The target is a PIN domain-containing protein from Pseudomonadota.

Target sequence: MRVFLDTNVLASAIATRGLCAELFEAVLAEHELIISQNLLTELDRILALKFGIPESVRTDFASLIAEMAIQMAAPGNVPEGIPDADDAPLIAAALSGGAACFITGDKALLALEQIAGMAMLSPRQFWERTRVPR

Starting binder: QLNENEKITLKEFVILKEEIIEKFSSKIGILSDDDGYIAEIYSDDKEALAEFFSSIIKLYRRLIQ

In silico complex, binder last:
């Protein structure tokens, strides 16, 4: 399925071990990663301001993510019902890219369950719903 | 052949990523919650931070070749 990860999920998946990392590995192996330029811009800002990562490393990080994704989604129209206006541009881009689900830890977004047919899932919910017995 | 540009499997990737995380564990603190979300990354050593992320990036590039 087409999967869009919010900024914190993506950063956590790449930099650590744990459920976010396992989810991301499953997405790369078995699903389709959708990203957007505003996701990359937000990620770059966090890496620079919170983590102090040098520009050359941040540029290479963005390039890597763009290579892993199957699509860079265009900006989209903001749907109604988003609790925090700051989340709207990412959600709009995910919808524009045809994402089936938006993976987030934000409890306010998770409480919506879906936006315009796109499922709002935690990493745990995505992992539990997509796990297939062999 | 050297293993510097060698494609790796997902299983090899997971092992090698763990080794990178352990290598930097004394220099880089990562605080995460029960679901693995990063609450904070901190280090007094900016060169170690840059090296850590560069190592992770190189590893991913070997995975997706």
């Amino acid at each position: 399925m087409r999967v869009f990860l919010d900024t914190n999920v993506l950063a956590s998946a790449i930099a650590t071990r744990g459920l976010c990392a396992e989810l991301f590995e499953a997405v790369l192996a078995e699903h389709e990663l959708i990203i957007s330029q505003n996701l990359l811009t937000e990620l770059d800002r966090i890496l620079a301001l919170k983590f102090g990562i040098p520009e050359s490393v941040r540029t290479d990080f963005a390039s890597l993510i763009a290579e892993m994704a199957i699509q860079m989604a265009a900006p989209g129209n903001v749907p109604e019902g988003i609790p925090d206006a700051d989340d709207a541009p990412l959600i709009a881009a995910a919808l524009s890219g045809g994402a089936a689900c938006f993976i987030t830890g934000d409890k306010a977004l998770l409480a919506l369950e879906q936006i315009a047919g796109m499922a709002m899932l935690s990493p745990r919910q995505f992992w539990e719903r997509t796990r297939v017995p062999r | 052949q050297l293993n510097e540009n060698e494609k790796i499997t997902l299983k090899e990737f997971v092992i090698l990523k763990e080794e990178i995380i352990e290598k930097f564990s004394s220099k880089i603190g990562i605080l995460s919650d029960d679901d693995g979300y990063i609450a904070e990354i901190y280090s007094d050593d900016k060169e170690a931070l840059a090296e850590f992320f560069s190592s992770i990036i190189k590893l991913y590039r070997r995975l997706i070749q």

Every structure and outcome here is a model's prediction, plausible but untested by experiment.

## Candidate 1: E18K/I41M/Y60H

In the starting binder, E18 on helix 1 forms a salt bridge with target R17, and loop residue I41 touches target F51. Y60 on helix 2 sits against the target's hydrophobic I14, F24, L28, L64 and M68.

With E18K/I41M/Y60H, predicted binding holds steady, so the start remains the running best. Lysine puts like charges together, methionine keeps its contact, and histidine retains target I14 and L64. A smaller ring may suffice at position 60.

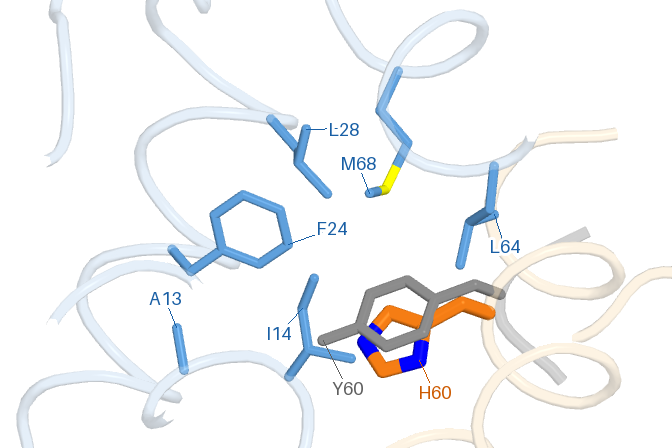
Y60H near target I14, F24 and L64, with the old side chain gray, the new one orange and target residues blue. These views use one predicted model apiece and draw its polar contacts as dashes; some don't hold up in repeat predictions, and the text doesn't count them.

## Candidate 2: V14K/I38L/Y42N

V14 on helix 1 only grazes target E25. In the binder's loop, I38 touches target S12, T16 and F51, while Y42 has no lasting partner.

If V14K/I38L/Y42N is introduced, binding is expected to improve, making this the running best. The lysine forms salt bridges with target E22 and E25, and leucine preserves a backbone hydrogen bond to target S12. Matching the acidic patch plausibly helps, though no mutation is tested alone.

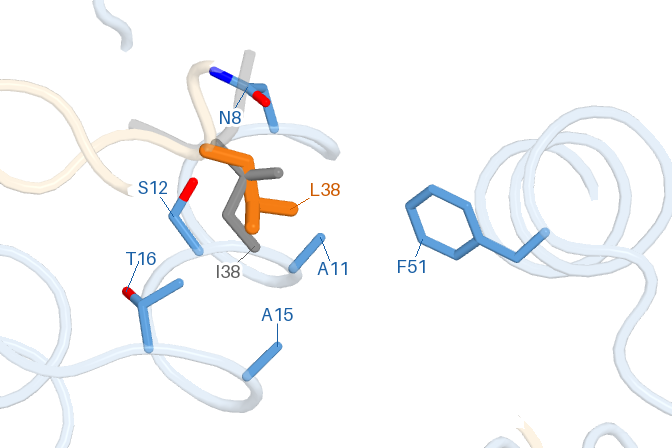
I38L beside target S12, T16 and F51.

## Candidate 3: L38Y/Y60M/R61T

Binder L38 holds target S12, and Y60 covers the hydrophobic patch. Its helix 2 neighbor R61 bonds with target D60 and E67.

The predicted consequence of L38Y/Y60M/R61T is a large loss of binding. Tyrosine meets target G105, and the backbone bond passes to binder A39, suggesting a shifted loop. Methionine misses target F24, and short, neutral threonine makes neither of arginine's bonds.

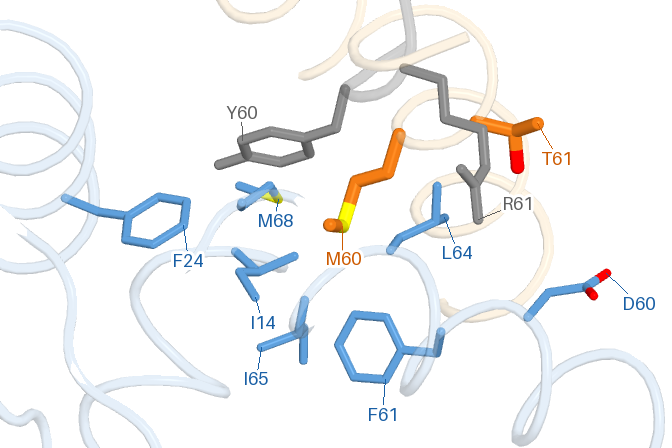
Y60M/R61T facing target F24, D60 and L64.

## Candidate 4: L38N/F53Y/Y60V/R61K

The same three binder positions change along with F53, which reaches from helix 2 to target A15, L47, I53 and F61.

As for L38N/F53Y/Y60V/R61K, the design ends up binding far worse in the model. Asparagine finds no stable partner, tyrosine loses target L47 and F61, and valine loses target I14 and F24. Lysine keeps the charge without the salt bridge. Thinner packing throughout probably contributes.

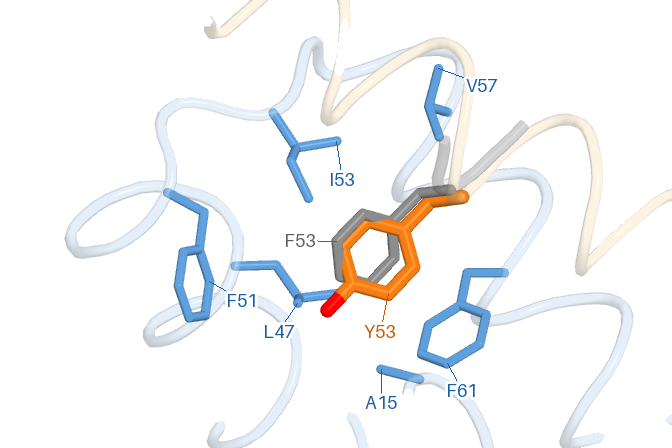
F53Y among target A15, L47, I53 and F61.

## Candidate 5: E22D/G36D/A50M/R61N

Binder E22 on helix 1 and G36 in the loop only skim the target. On helix 2, A50 touches target P54 and R61 pairs with target E67.

With E22D/G36D/A50M/R61N, modelled binding weakens. Binder D22 gains a salt bridge to target R17 and M50 reaches target V57, but D36 holds nothing and N61 loses arginine's bonds. That loss, or giving up a flexible glycine, may outweigh the additions.

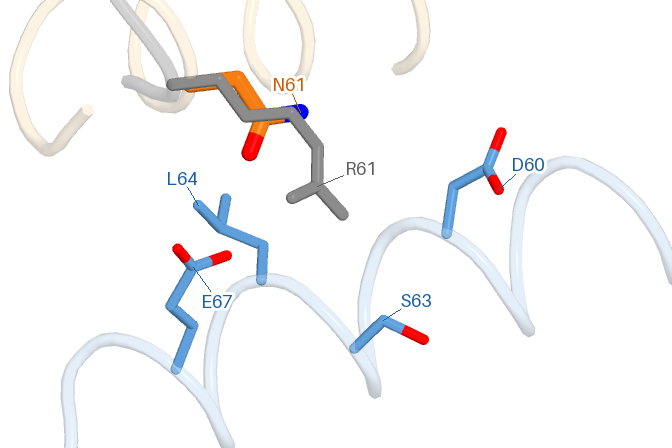
R61N opposite target D60, L64 and E67.

## Candidate 6: L10K/E18D/I30V/I57Y

On helix 1, L10 rests on target E25 and E18 pairs with target R17. Loop residue I30 brushes the surface, while I57 on helix 2 meets target D60, F61 and L64.

If L10K/E18D/I30V/I57Y goes in, predicted binding stays about the same, and the running best stands. The first three positions now make little contact, but tyrosine keeps all of isoleucine's partners, suggesting room for a ring.

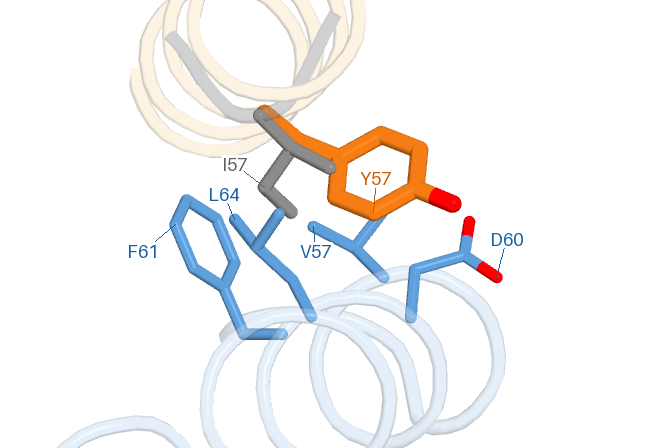
I57Y against target D60, F61 and L64.

## Candidate 7: L10R/K17F/Y60R

K17 on helix 1 donates hydrogen bonds to the target backbone at A13, I14 and T16. Binder L10 touches target E25, and Y60 lies on the hydrophobic patch.

The computed result of L10R/K17F/Y60R is a loss of binding. Binder R10 keeps its contact, but phenylalanine cannot supply lysine's hydrogen bonds. Binder R60 pairs with target E25 while K14 loses that pairing, so the new salt bridge may merely replace an old one.

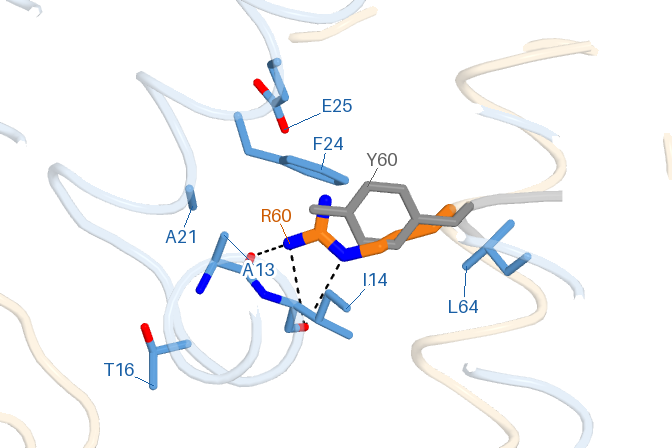
Y60R near target A13, E25 and L64.

## Candidate 8: F13L/E18D/I30S/F52Y

On helix 1, F13 leans on target E25 and E18 pairs with target R17. Binder I30 hardly engages, and F52 on helix 2 touches target A15.

As for F13L/E18D/I30S/F52Y, the design is predicted to bind better and becomes the running best. Tyrosine hydrogen-bonds to the backbone of target A15, aspartate keeps the salt bridge, and leucine and serine make little contact. The added hydroxyl is an appealing explanation, though its effect is not isolated.

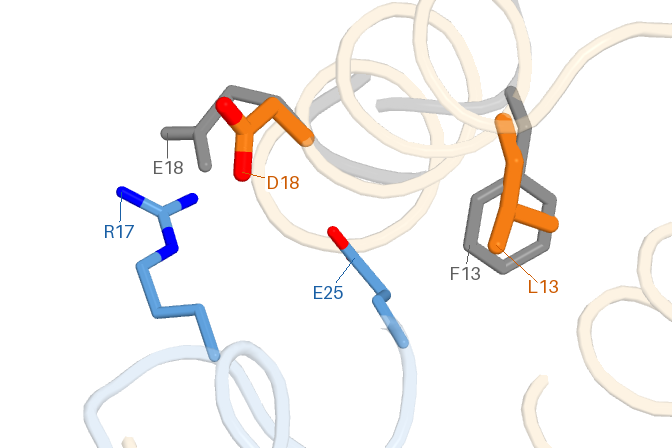
E18D/F13L beside target R17 and E25.

## Candidate 9: D18K/E22L/E40W/S54T

Binder D18 pairs with target R17, and loop residue E40 touches target K50. Binder E22 and S54, one on each helix, make only glancing contact.

With D18K/E22L/E40W/S54T, predicted binding weakens. Tryptophan spreads over target N8, A11, I46, K50 and F51, but other loop contacts disappear, perhaps displaced by its bulk. Leucine and threonine add little. Lysine may repel target R17, although candidate 1 tolerates it.

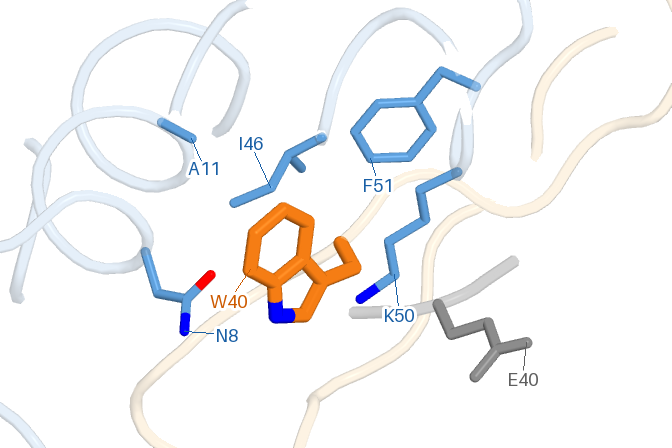
E40W near target N8, K50 and F51, with the old binder laid onto the new pose.

## Candidate 10: K14E/E22A/A50F/I64L

Binder K14 pairs with target E22, while the binder's own E22 grazes target R17. On helix 2, A50 meets target P54, and I64 meets target E67 and M68.

If K14E/E22A/A50F/I64L is introduced, binding is expected to weaken. Phenylalanine adds target V57, leucine loses target E67, and alanine holds nothing. The new glutamate sits near target E25, making repulsion a likely contributor.

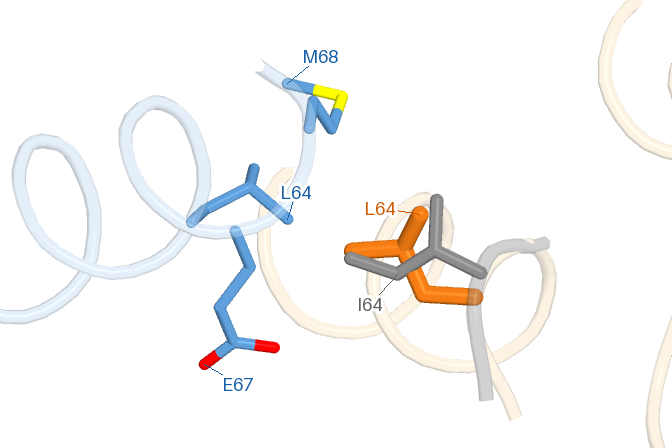
I64L beside target L64, E67 and M68.

## Candidate 11: K17N/Y37N/F53L

Binder K17 bonds to the target backbone, loop residue Y37 lies against target C20 and P123, and F53 touches target A15, L47 and I53.

For K17N/Y37N/F53L, the forecast is a large drop in binding. Neither asparagine keeps a steady contact, leucine misses target L47, and binder L38 loses its backbone bond. The smaller side chains probably lack reach, and new hydrogen bonds from binder D33 and D34 apparently cannot compensate.

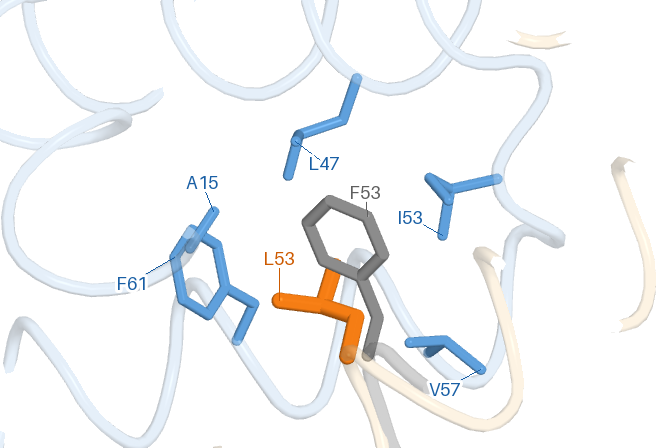
F53L among target A15, L47 and I53.

## Candidate 12: L38Q/E40D/Y60L

Binder L38 nestles among target A11, S12, A15 and F51. Nearby E40 touches target K50, and Y60 covers target I14, F24 and L64.

As for L38Q/E40D/Y60L, modelled binding ends up far worse. The binder cannot be placed reliably, so contacts offer no explanation. Polar glutamine in a largely hydrophobic site and the missing aromatic ring are both possible causes.

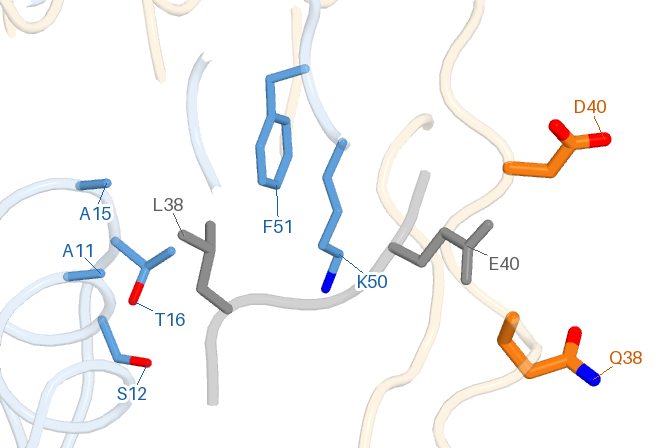
L38Q/E40D near target S12, K50 and F51, with the variant laid onto the earlier design's pose.

## Candidate 13: L38I/Y60I/R61L/I64W

Binder L38 again starts beside target A15, while Y60, R61 and I64 span the hydrophobic patch and the target's acidic D60 and E67.

With L38I/Y60I/R61L/I64W, predicted binding weakens sharply. Binder I38 keeps its backbone bond and W64 touches target L64 and M68. However, I60 retains only target L64, and L61 cannot form salt bridges. The starting binder also has I38, so the helix changes seem likelier to explain a drop this large.

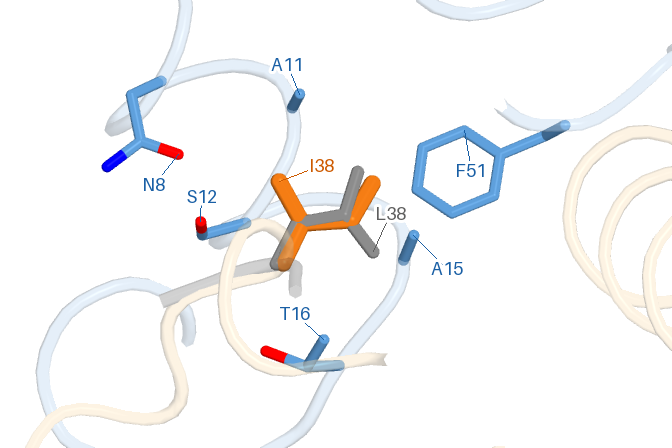
L38I among target A11, S12, A15 and F51.

## Candidate 14: E4D/E12D/D45N

Binder E4 and D45 lie in loops and E12 on helix 1, all without steady target contact.

If E4D/E12D/D45N goes in, computed binding stays about the same, and the mutations are not kept. The replacements do not engage the target either, which probably explains the indifference.

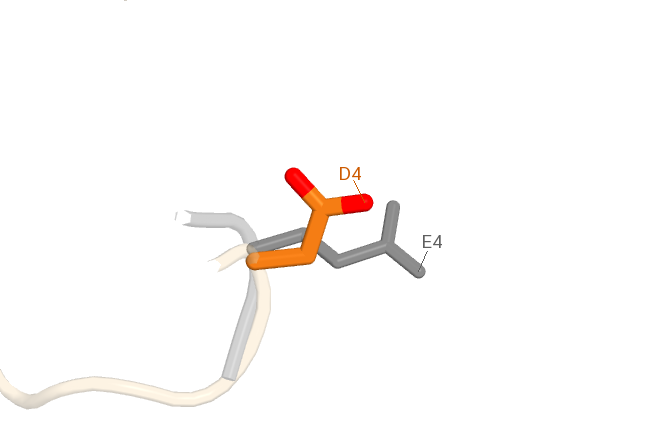
E4D, with no target residue close enough to draw.

## Candidate 15: K14H/A50L/I56V/R61N

Binder K14 and R61 both form salt bridges. On helix 2, A50 touches target P54 and I56 touches target I14.

The predicted effect of K14H/A50L/I56V/R61N is a loss of binding. Leucine adds target V57 and valine keeps its partner. Histidine offers a hydrogen bond to target E25, while asparagine scarcely reaches the surface. Removing positive charge opposite both acidic patches is the likely cost.

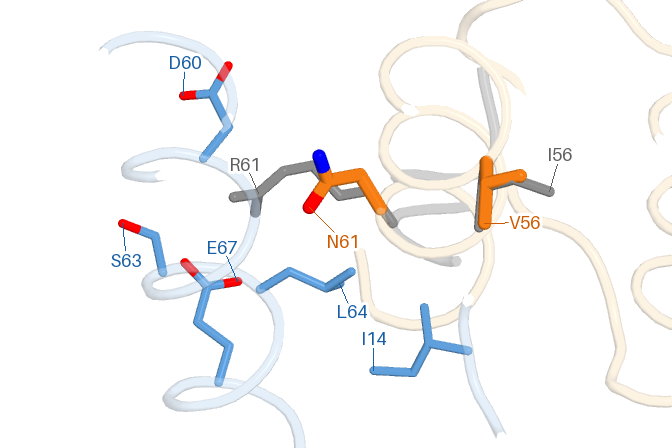
R61N/I56V near target I14, D60 and E67.

## Candidate 16: L10R/A50L/I57Y/R61Y

Binder L10 touches target E25 and A29, A50 meets target P54, and I57 and R61 share target D60 and L64.

As for L10R/A50L/I57Y/R61Y, the design is expected to bind far worse. Leucine adds target I53, but binder R10 and Y61 make only faint contact, and Y57 loses target D60. Since candidate 6 tolerates I57Y and a positive residue at 10, suspicion falls mainly on losing R61's bonds.

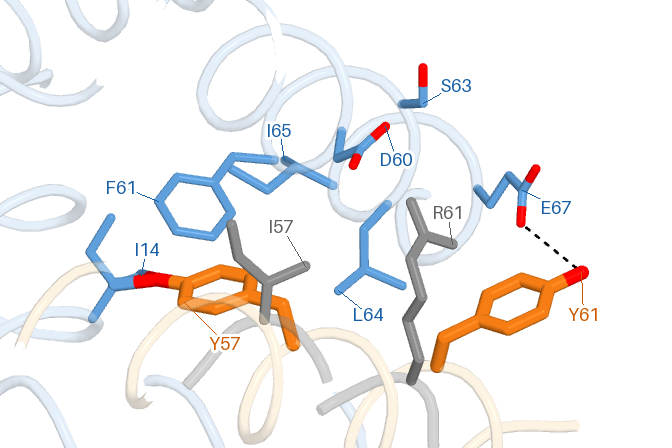
I57Y/R61Y facing target D60, F61, L64 and E67.

## What this target wants

The overall best is candidate 8, which combines V14K/I38L/Y42N with F13L/E18D/I30S/F52Y. It is predicted to bind far better than the start, with a confidently modelled interface.

Final binder: QLNENEKITLKELKILKDEIIEKFSSKIGSLSDDDGYLAEINSDDKEALAEYFSSIIKLYRRLIQ

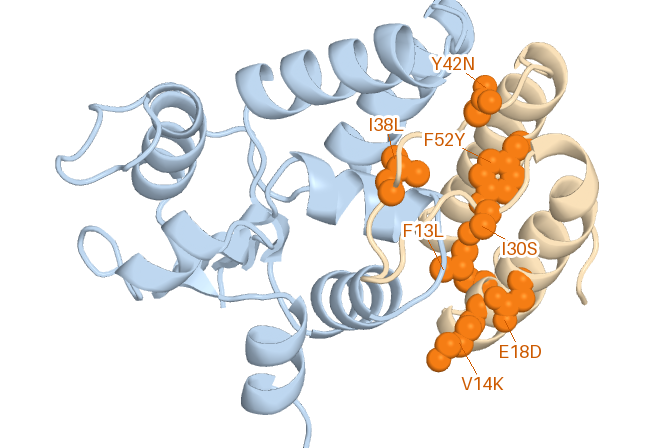
The final complex, with the target pale blue, the binder pale orange and side chains that differ from the start as orange spheres.

Because mutations come in groups, each preference is an inference. On the binder's helix 1, the predictions favor lysine at 14 facing the target's acidic E22 and E25, and lysine at 17 bonding to its backbone. An acid at 18 complements target R17 but seems less essential. In the loop, they favor aromatic Y37 and a branched hydrophobic residue at 38, with its backbone bonded to target S12.

On helix 2, they favor a hydrogen-bonding tyrosine at 52, phenylalanine at 53, hydrophobic packing at 56, 57 and 64, a ring at 60, and arginine at 61 reaching target D60 and E67.

They argue against an acid at binder position 14, polar residues at 38, and replacing K17 or R61. Extra bulk at 40 or 50 adds contacts, yet every candidate carrying it is predicted to bind worse.